Target, a GHKL domain-containing protein from Oscillospiraceae: MRRKSIWMSKKACWCHLPVLDAVFSAYFNQAQQQGIRLETKIASLNTLPVEESELAIVLANALENAIHANKDLPPEQKEIRCKMVGAPSVMVEISNPYTTPVTFNDQGLPVSSKEGHGFGVQSIAAFCKKHGAVCQFEAAEGRFCLKLML

Starting design, a 69-residue minibinder: DEDDEEDEDVKKIMKEAIKILLKNGLKHNIKFVKKFVKKLAKKGASPAVIAAKAKQLLKQLNFFSSANQ

Predicted starting complex, target first:
């Protein structure tokens, strides 16, 4: 049996929290396979004020939306910027380009088409309400941006 | 602003935070910072606490902006 598991666990690429690292690894690899340029800054985190699995779901939904938004863009325009810091507060910023106007509902949430099914964006909003996090979606100057602070 | 009954100290903190954002080329964060300050005020945080946390947030946002410097 090869010692594959040791190498896989020691290839933490993005952060020390293993579930978050797995999410970053999976979605950043997917983005790169689709020709999406990544600009990342992810500071080391050792602890979270929330369950790691809950934040992992939020990040997965946000990154999936960012990848999907790039799908029909010209290759040279495909980009995701992802920033996360853990101190003094956990803060996440994920942004991507867009070419068509984004519609927001009366709660400030983007209205996705049929593909969104609603629960991805709603899951992020519910997480922020549950934990008292500040959450802002914005579309301006050709970029769609989610900012979240715990 | 939706609410004219906000504490004068809270309004002052918000105005100062926005000034710092503009000075540092971070105008795209104005909505986020306003939302942060208003949320703390609605939760009953004192102006002193709001000012301290706003200062901390501004440092974090500036860090994001200057990460590539």
């Amino acid at each position: 049996m090869r010692r594959k598991s040791i190498w896989m666990s020691k290839k933490a690429c993005w952060c020390h929290l293993p579930v978050l690292d797995a999410v970053f690894s999976a979605y950043f690899n997917q983005a790169q396979q689709q020709g999406i340029r990544l600009e990342t800054k992810i500071a080391s985190l050792n602890t979270l004020p929330v369950e790691e699995s809950e934040l992992a779901i939020v990040l997965a939904n946000a990154l999936e939306n960012a990848i999907h938004a790039n799908k029909d863009l010209p290759p040279e325009q495909k980009e995701i910027r992802c920033k996360m810091v853990g101190a003094p507060s956990v803060m996440v910023e994920i942004s991507n380009p867009y070419t068509t106007p984004v519609t927001f509902n009366d709660q400030g949430l983007p209205v996705s088409s049929k593909e969104g099914h609603g629960f991805g964006v709603q899951s992020i909003a519910a997480f922020c309400k549950k934990h008292g996090a500040v959450c802002q979606f914005e579309a301006a100057e050709g970029r769609f941006c989610l900012k979240l602070m715990l | 602003d939706e609410d004219d009954e906000e504490d004068e100290d809270v309004k002052k903190i918000m105005k100062e935070a926005i000034k710092i954002l503009l000075k540092n080329g971070l105008k795209h964060n104005i909505k986020f910072v306003k939302k942060f300050v208003k949320k703390l005020a609605k939760k009953g945080a004192s102006p002193a606490v709001i000012a301290a946390k706003a200062k901390q947030l501004l440092k974090q946002l500036n860090f994001f902006s200057s990460a590539n410097q």

The site lay across several target strands and their loops, including Val85, Pro88, Met91, Val134 and Met149 and the charged Lys41, Arg81, Lys83, Glu93 and Lys147. All structures and outcomes here were computed, and none was tested experimentally. Mutations are always the binder's, and their contact partners the target's. Each round was compared with the reference, the best design up to then.

Round 1 applied Phe36Leu+Leu57Val+Gln60Ile+Ala67Leu to the start, which had no reliable pose and thus no assignable contacts. Predicted affinity rose, and this became the reference. Leu36 rested on Val134, Val57 on Met149, Ile60 on Val85, Pro88 and Met91, and Leu67 on Lys41. Helices 2 and 3 probably now fitted the nonpolar surface better, though no mutation could be credited alone.

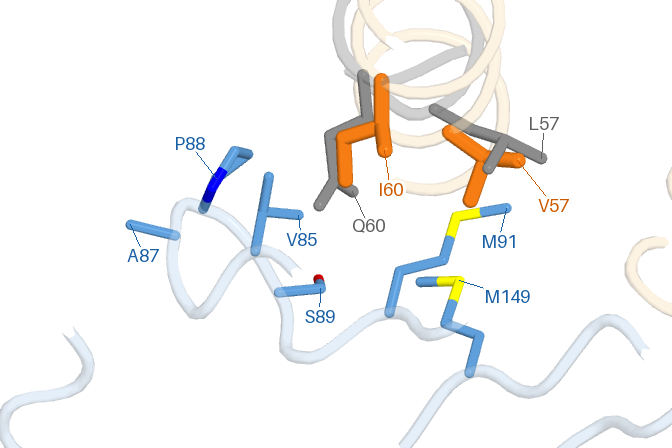
Gln60Ile and Leu57Val near target Val85, Pro88, Met91 and Met149, with old side chains gray, new ones orange and target residues blue. Each close-up shows one of several predicted models, with close polar atoms joined by dashes; the text counts only contacts that most of the models share.

Round 2 tried Lys35Tyr+Leu36Met+Lys53Arg+Leu67Tyr. Lys35 and Leu36 had touched Val134, Lys53 Ser89 and Met149, and Leu67 Lys41. The result was a predicted loss, with no dependable pose. Tyrosine could not easily reproduce Lys35's hydrogen bond to the Cys135 backbone, one possible cause.

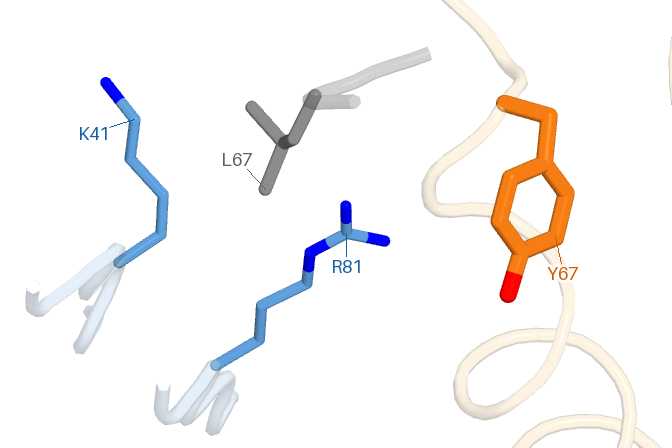
Leu67Tyr, overlaid on the reference pose, near target Lys41 and Arg81.

In round 3, Lys35His+Lys39Gly+Lys43Arg+Ile60Ala replaced lysines along target residues 132–135 and the isoleucine on Val85, Pro88 and Met91. Predicted affinity fell sharply, and placement became uncertain. Glycine and alanine likely left too little side chain to cover the surface.

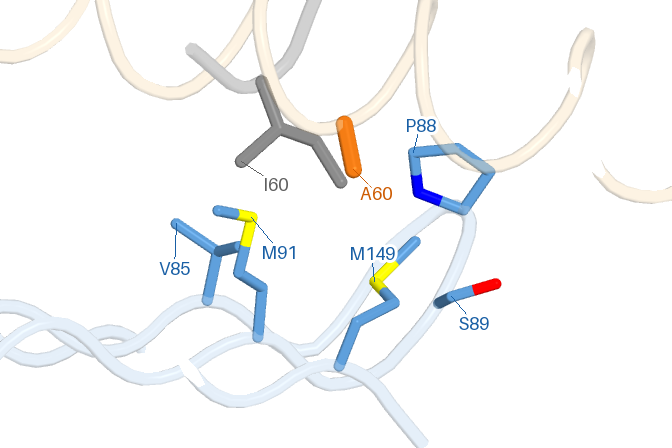
Ile60Ala beside target Val85, Pro88 and Met91.

Round 4 made Leu36Ile+Phe64His. Leu36 had touched Val134, while Phe64 had spanned Lys83, Met84, Val85, Met91 and Glu93. The pair was predicted to destabilize the complex, and no clear pose emerged. The smaller, more polar histidine probably suited that broad patch poorly.

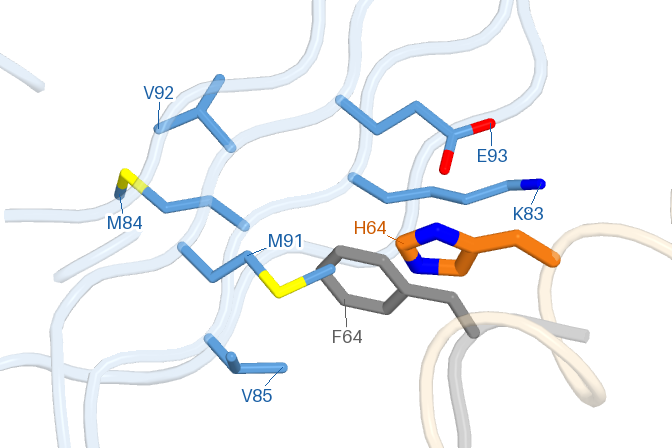
Phe64His among target Lys83, Met84, Val85, Met91 and Glu93.

Lys31Gln+Lys43Tyr+Asn68Lys followed in round 5. Lys31 had lain against Gln136, Lys43 had grazed Gly132, and Asn68 had hydrogen-bonded to Lys83. Predicted affinity fell, leaving the pose unresolved. A lysine at 68 may have been repelled by Arg81 and Lys83.

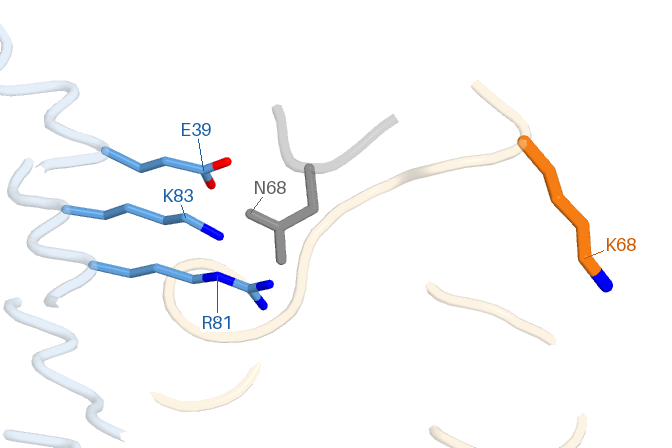
Asn68Lys, superposed on the reference pose, near target Arg81 and Lys83.

Round 6 combined His28Asn+Lys39Ser+Lys53Tyr+Ile60Lys. His28 had brushed Glu138 and Lys147, Lys39 and Lys53 had hydrogen-bonded to the Ala133 backbone and Ser89 respectively, and Ile60 had covered Val85, Pro88 and Met91. A large predicted loss followed, without a credible pose. Putting a charge on Ile60's nonpolar patch was plausibly costly.

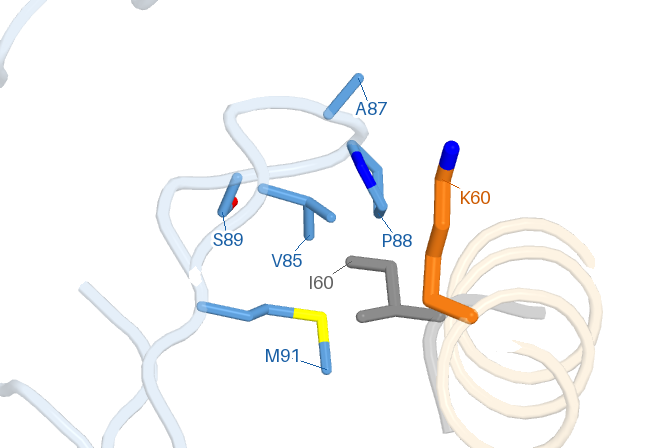
Ile60Lys facing target Val85, Pro88 and Met91.

Round 7, Val37Ile+Pro47Ala, changed two residues with no lasting target contact. Predicted affinity dropped steeply, and the binder could not be placed reliably. Contacts did not explain this; the binder's own fold may have been affected.

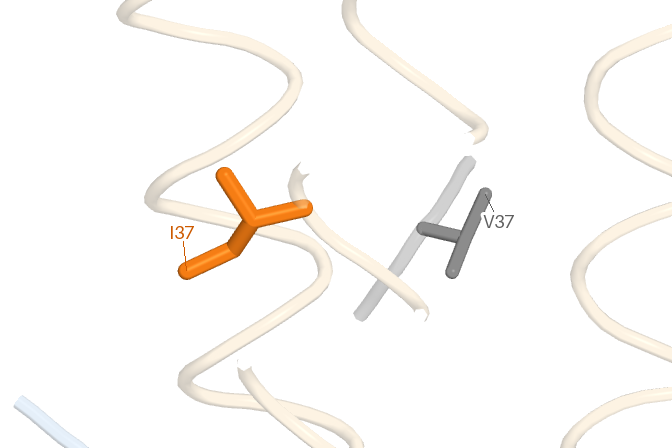
Val37Ile, overlaid on the reference pose, with no target residue close enough to draw.

In round 8's Ile30Val+Lys35Leu+Lys43Arg, Ile30 had made no regular contact, Lys35 had engaged Val134 and Cys135, and Lys43 had skimmed Gly132. The set was predicted to destabilize the complex, and its pose was uncertain. Leucine's side chain cannot donate a hydrogen bond, which perhaps mattered at Cys135.

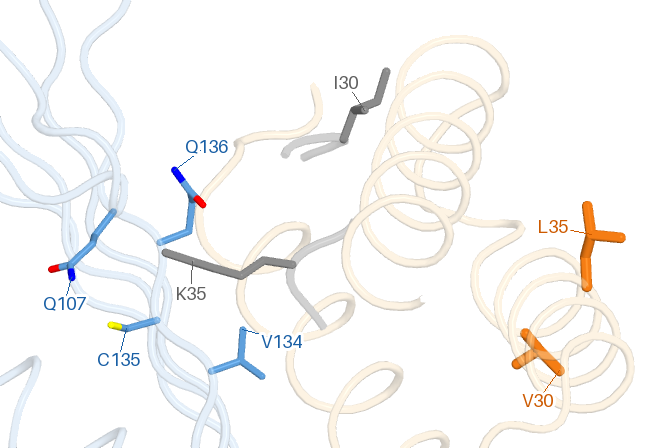
Lys35Leu and Ile30Val, on the reference pose, with target Val134, Cys135 and Gln136.

Round 9 introduced Lys31Leu+Phe32Met+Lys35Leu+Gln56Lys. Lys31 had touched Gln136, Lys35 Val134 and Cys135, and Gln56 Pro88 and Ser89, while Phe32 had bridged Met91, Val134, Gln136 and Lys147. The predicted loss was large, with no trustworthy pose. Losing the aromatic ring may have compounded the change at 35.

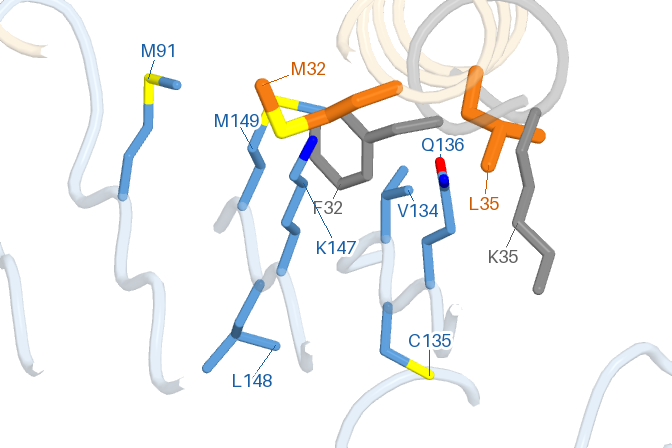
Phe32Met and Lys35Leu near target Met91, Val134, Gln136 and Lys147.

Round 10, Lys35Leu+Lys39Phe, replaced the lysines bonded to the backbones of Cys135 and Ala133. Predicted affinity fell, and no firm pose remained. This edge of the site apparently needed hydrogen-bond donors more than nonpolar bulk.

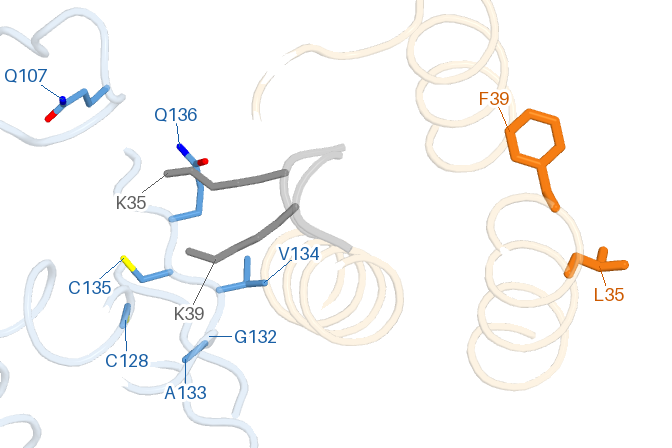
Lys39Phe and Lys35Leu, on the reference pose, along target Gly132 to Gln136.

Round 11 tested Asn29Glu+Leu61Met. Asn29 had hydrogen-bonded to Lys147, and Leu61 had sat against Met91 and Lys147. The pair was predicted to destabilize the complex strongly, and the pose became indistinct. Methionine may have fitted less snugly, but the two effects were inseparable.

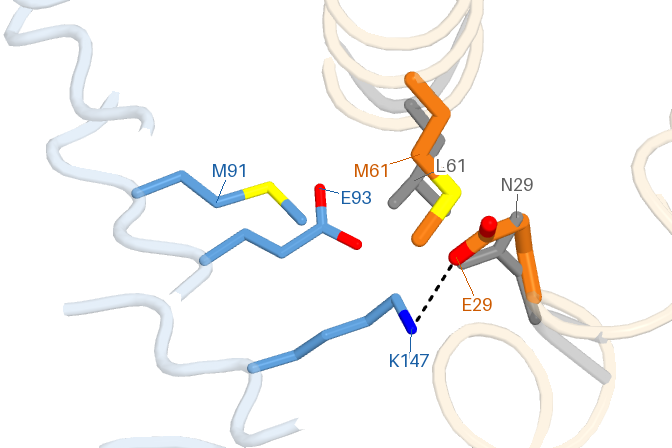
Leu61Met and Asn29Glu beside target Met91, Glu93 and Lys147.

In round 12, Lys35Phe+Lys53Glu+Leu67Pro replaced the partners of Val134 and Cys135, of Ser89 and Met149, and of Lys41, respectively. Predicted affinity fell a long way, with no reliable placement. Besides the missing donor at 35, proline may have distorted the end of helix 3.

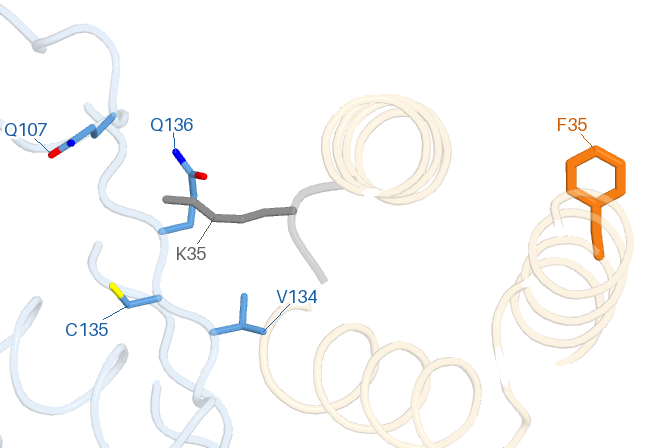
Lys35Phe, overlaid on the reference pose, near target Val134 and Cys135.

Round 13 paired Lys53Leu+Phe64His. Lys53 had contacted Ser89 and Met149, and Phe64 the patch around Val85 and Met91. This brought a large predicted loss and an undefined pose. Histidine at 64 again came under suspicion, though it was never tested alone.

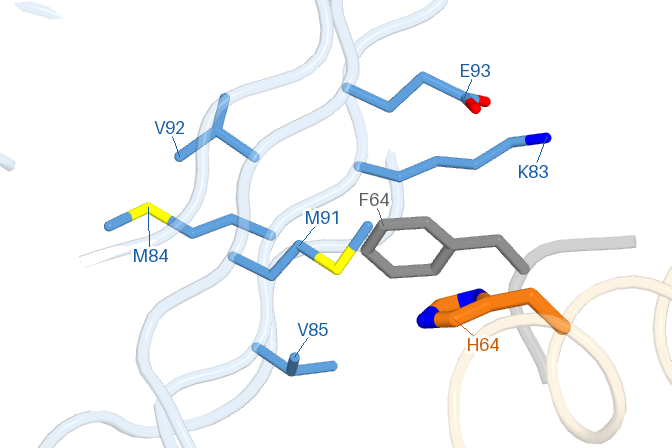
Phe64His, superposed on the reference pose, among target Lys83, Val85, Met91 and Glu93.

Round 14 made Lys43Glu+Gln56Asp. Lys43 had only grazed Gly132, and Gln56 had touched Pro88 and hydrogen-bonded to Ser89. Predicted affinity rose sharply, and both mutations entered the reference. Glu43 made no persistent contact, and Asp56 kept only Pro88. Elsewhere, Phe32 reached Met149, and Lys39's hydrogen bond moved from the Ala133 backbone to Gly132's. These shifts hardly explained so large a change; offsetting the binder's many lysines may have helped.

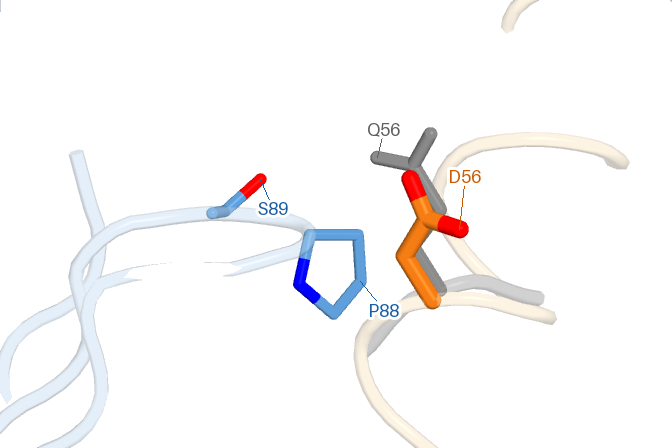
Gln56Asp beside target Pro88 and Ser89.

Round 15 added Asn29Glu+Phe63Tyr+Asn68Asp. Asn29 had bonded to Lys147, Phe63 had contacted Lys41 and Val85, and Asn68 by then only brushed Lys41. The trio was predicted to stabilize the complex and was carried forward. Glu29 formed a salt bridge with Lys147, despite the like charge of nearby Glu93, and Asp68 bridged to Arg81 and Lys83. Tyr63 kept only Val85, while Leu67 gained Lys41 and Lys83. Charge pairing was the likely benefit, which cast more suspicion on Leu61Met in round 11.

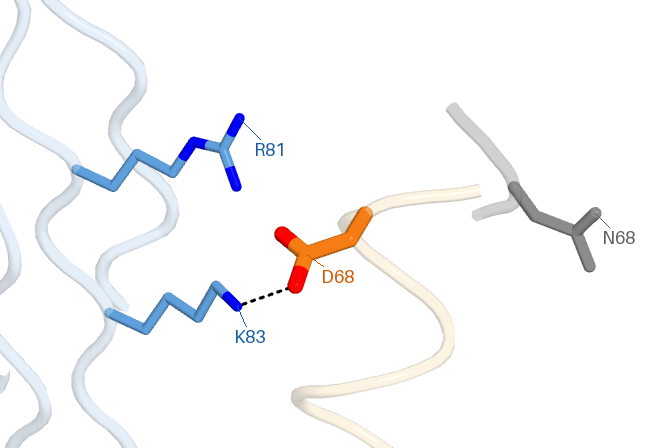
Asn68Asp, with the old binder overlaid on the new pose, near target Arg81 and Lys83.

Round 16 tried Glu43Arg+Leu61Glu. Glu43 had lacked a steady partner, and Leu61 had rested on Met91 and Lys147. Predicted affinity fell. Arg43 bonded to the Gly132 backbone, but Lys39 lost its bond there. Glu61 gave up leucine's packing and lay near Glu93, so repulsion probably contributed. Phe64 also lost Met91, and Asp68 lost Arg81.

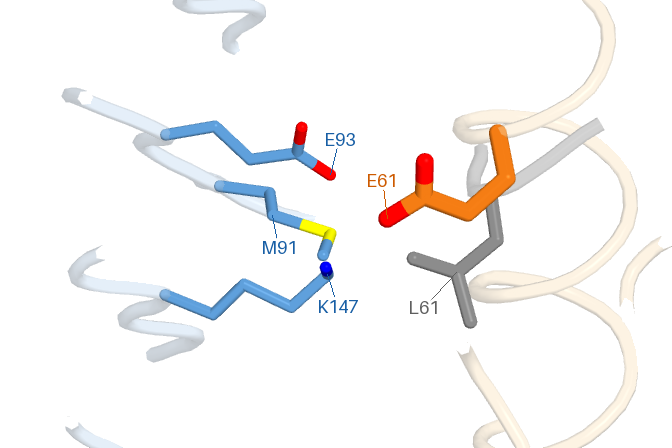
Leu61Glu near target Met91, Glu93 and Lys147.

In round 17, Glu29Ala+Lys39Pro replaced the salt-bridge partner of Lys147 and the lysine touching Gly132 and Val134. The predicted loss was large, and no clear pose survived. Neither new side chain could make the old polar contacts, and proline probably disrupted helix 2.

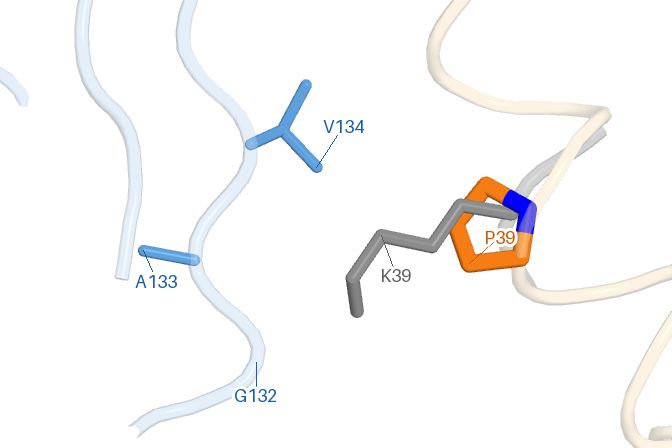
Lys39Pro, on the reference pose, beside target Gly132, Ala133 and Val134.

Round 18 applied Lys53Asn+Asp56Glu+Phe64Met+Leu67Ala. Lys53 had skimmed Ser89, Asp56 had touched Pro88, Phe64 had covered its broad patch, and Leu67 had lain on Lys41 and Lys83. Predicted affinity fell steeply. Glu56 kept Pro88, but Met64 lost Met84 and Val85, Asn53 and Ala67 held no steady contacts, and Asp68 lost Arg81. Thinner packing along helix 3 was the likely cause.

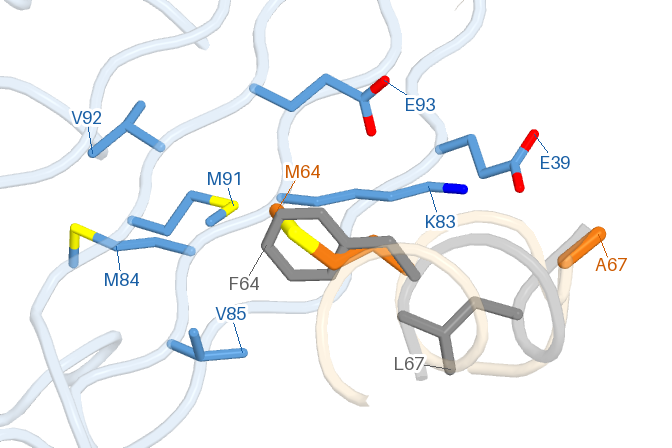
Phe64Met and Leu67Ala near target Lys83, Met84, Val85 and Met91.

The best design overall came from round 15 and carried the mutations of rounds 1, 14 and 15. It had a confidently modelled interface and a large predicted gain over the start.

Its sequence: DEDDEEDEDVKKIMKEAIKILLKNGLKHEIKFVKKLVKKLAKEGASPAVIAAKAKDVLKILNYFSSLDQ

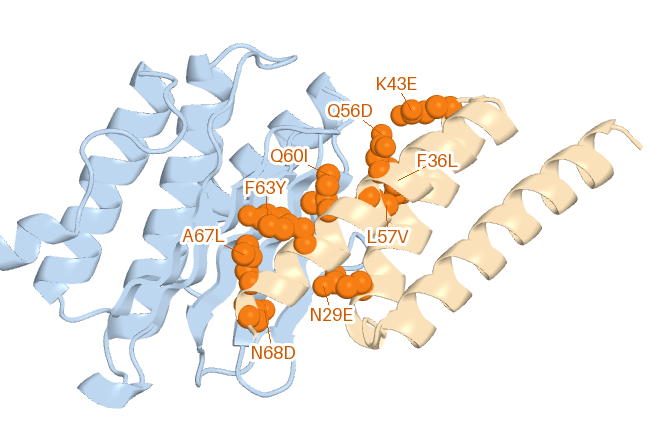
The final complex, with the target pale blue, the binder pale orange and side chains that differ from the start as orange spheres.

For this target, the predictions favored a nonpolar center with polar and charged edges, although mutations were only ever tested in groups. The center was carried by phenylalanines at binder positions 32 and 64 and aliphatic residues at 36, 57, 60 and 61, covering target Val85, Pro88, Met91, Val134 and Met149, with Tyr63 and Leu67 extending the packing. At the edges, the models preferred lysines at 35 and 39 to bond to the target backbone, and acids at 29 and 68 to pair with Lys147, Arg81 and Lys83. Acids at 43 and 56 were favored together, for unclear reasons.

Changes to avoid, by the same predictions, included shrinking or charging position 60, replacing either phenylalanine or either edge lysine, an acid at 61 beside target Glu93, a lysine at 68, and new prolines in the helices. Even Val37 and Pro47, which made no steady contact, appeared best left alone.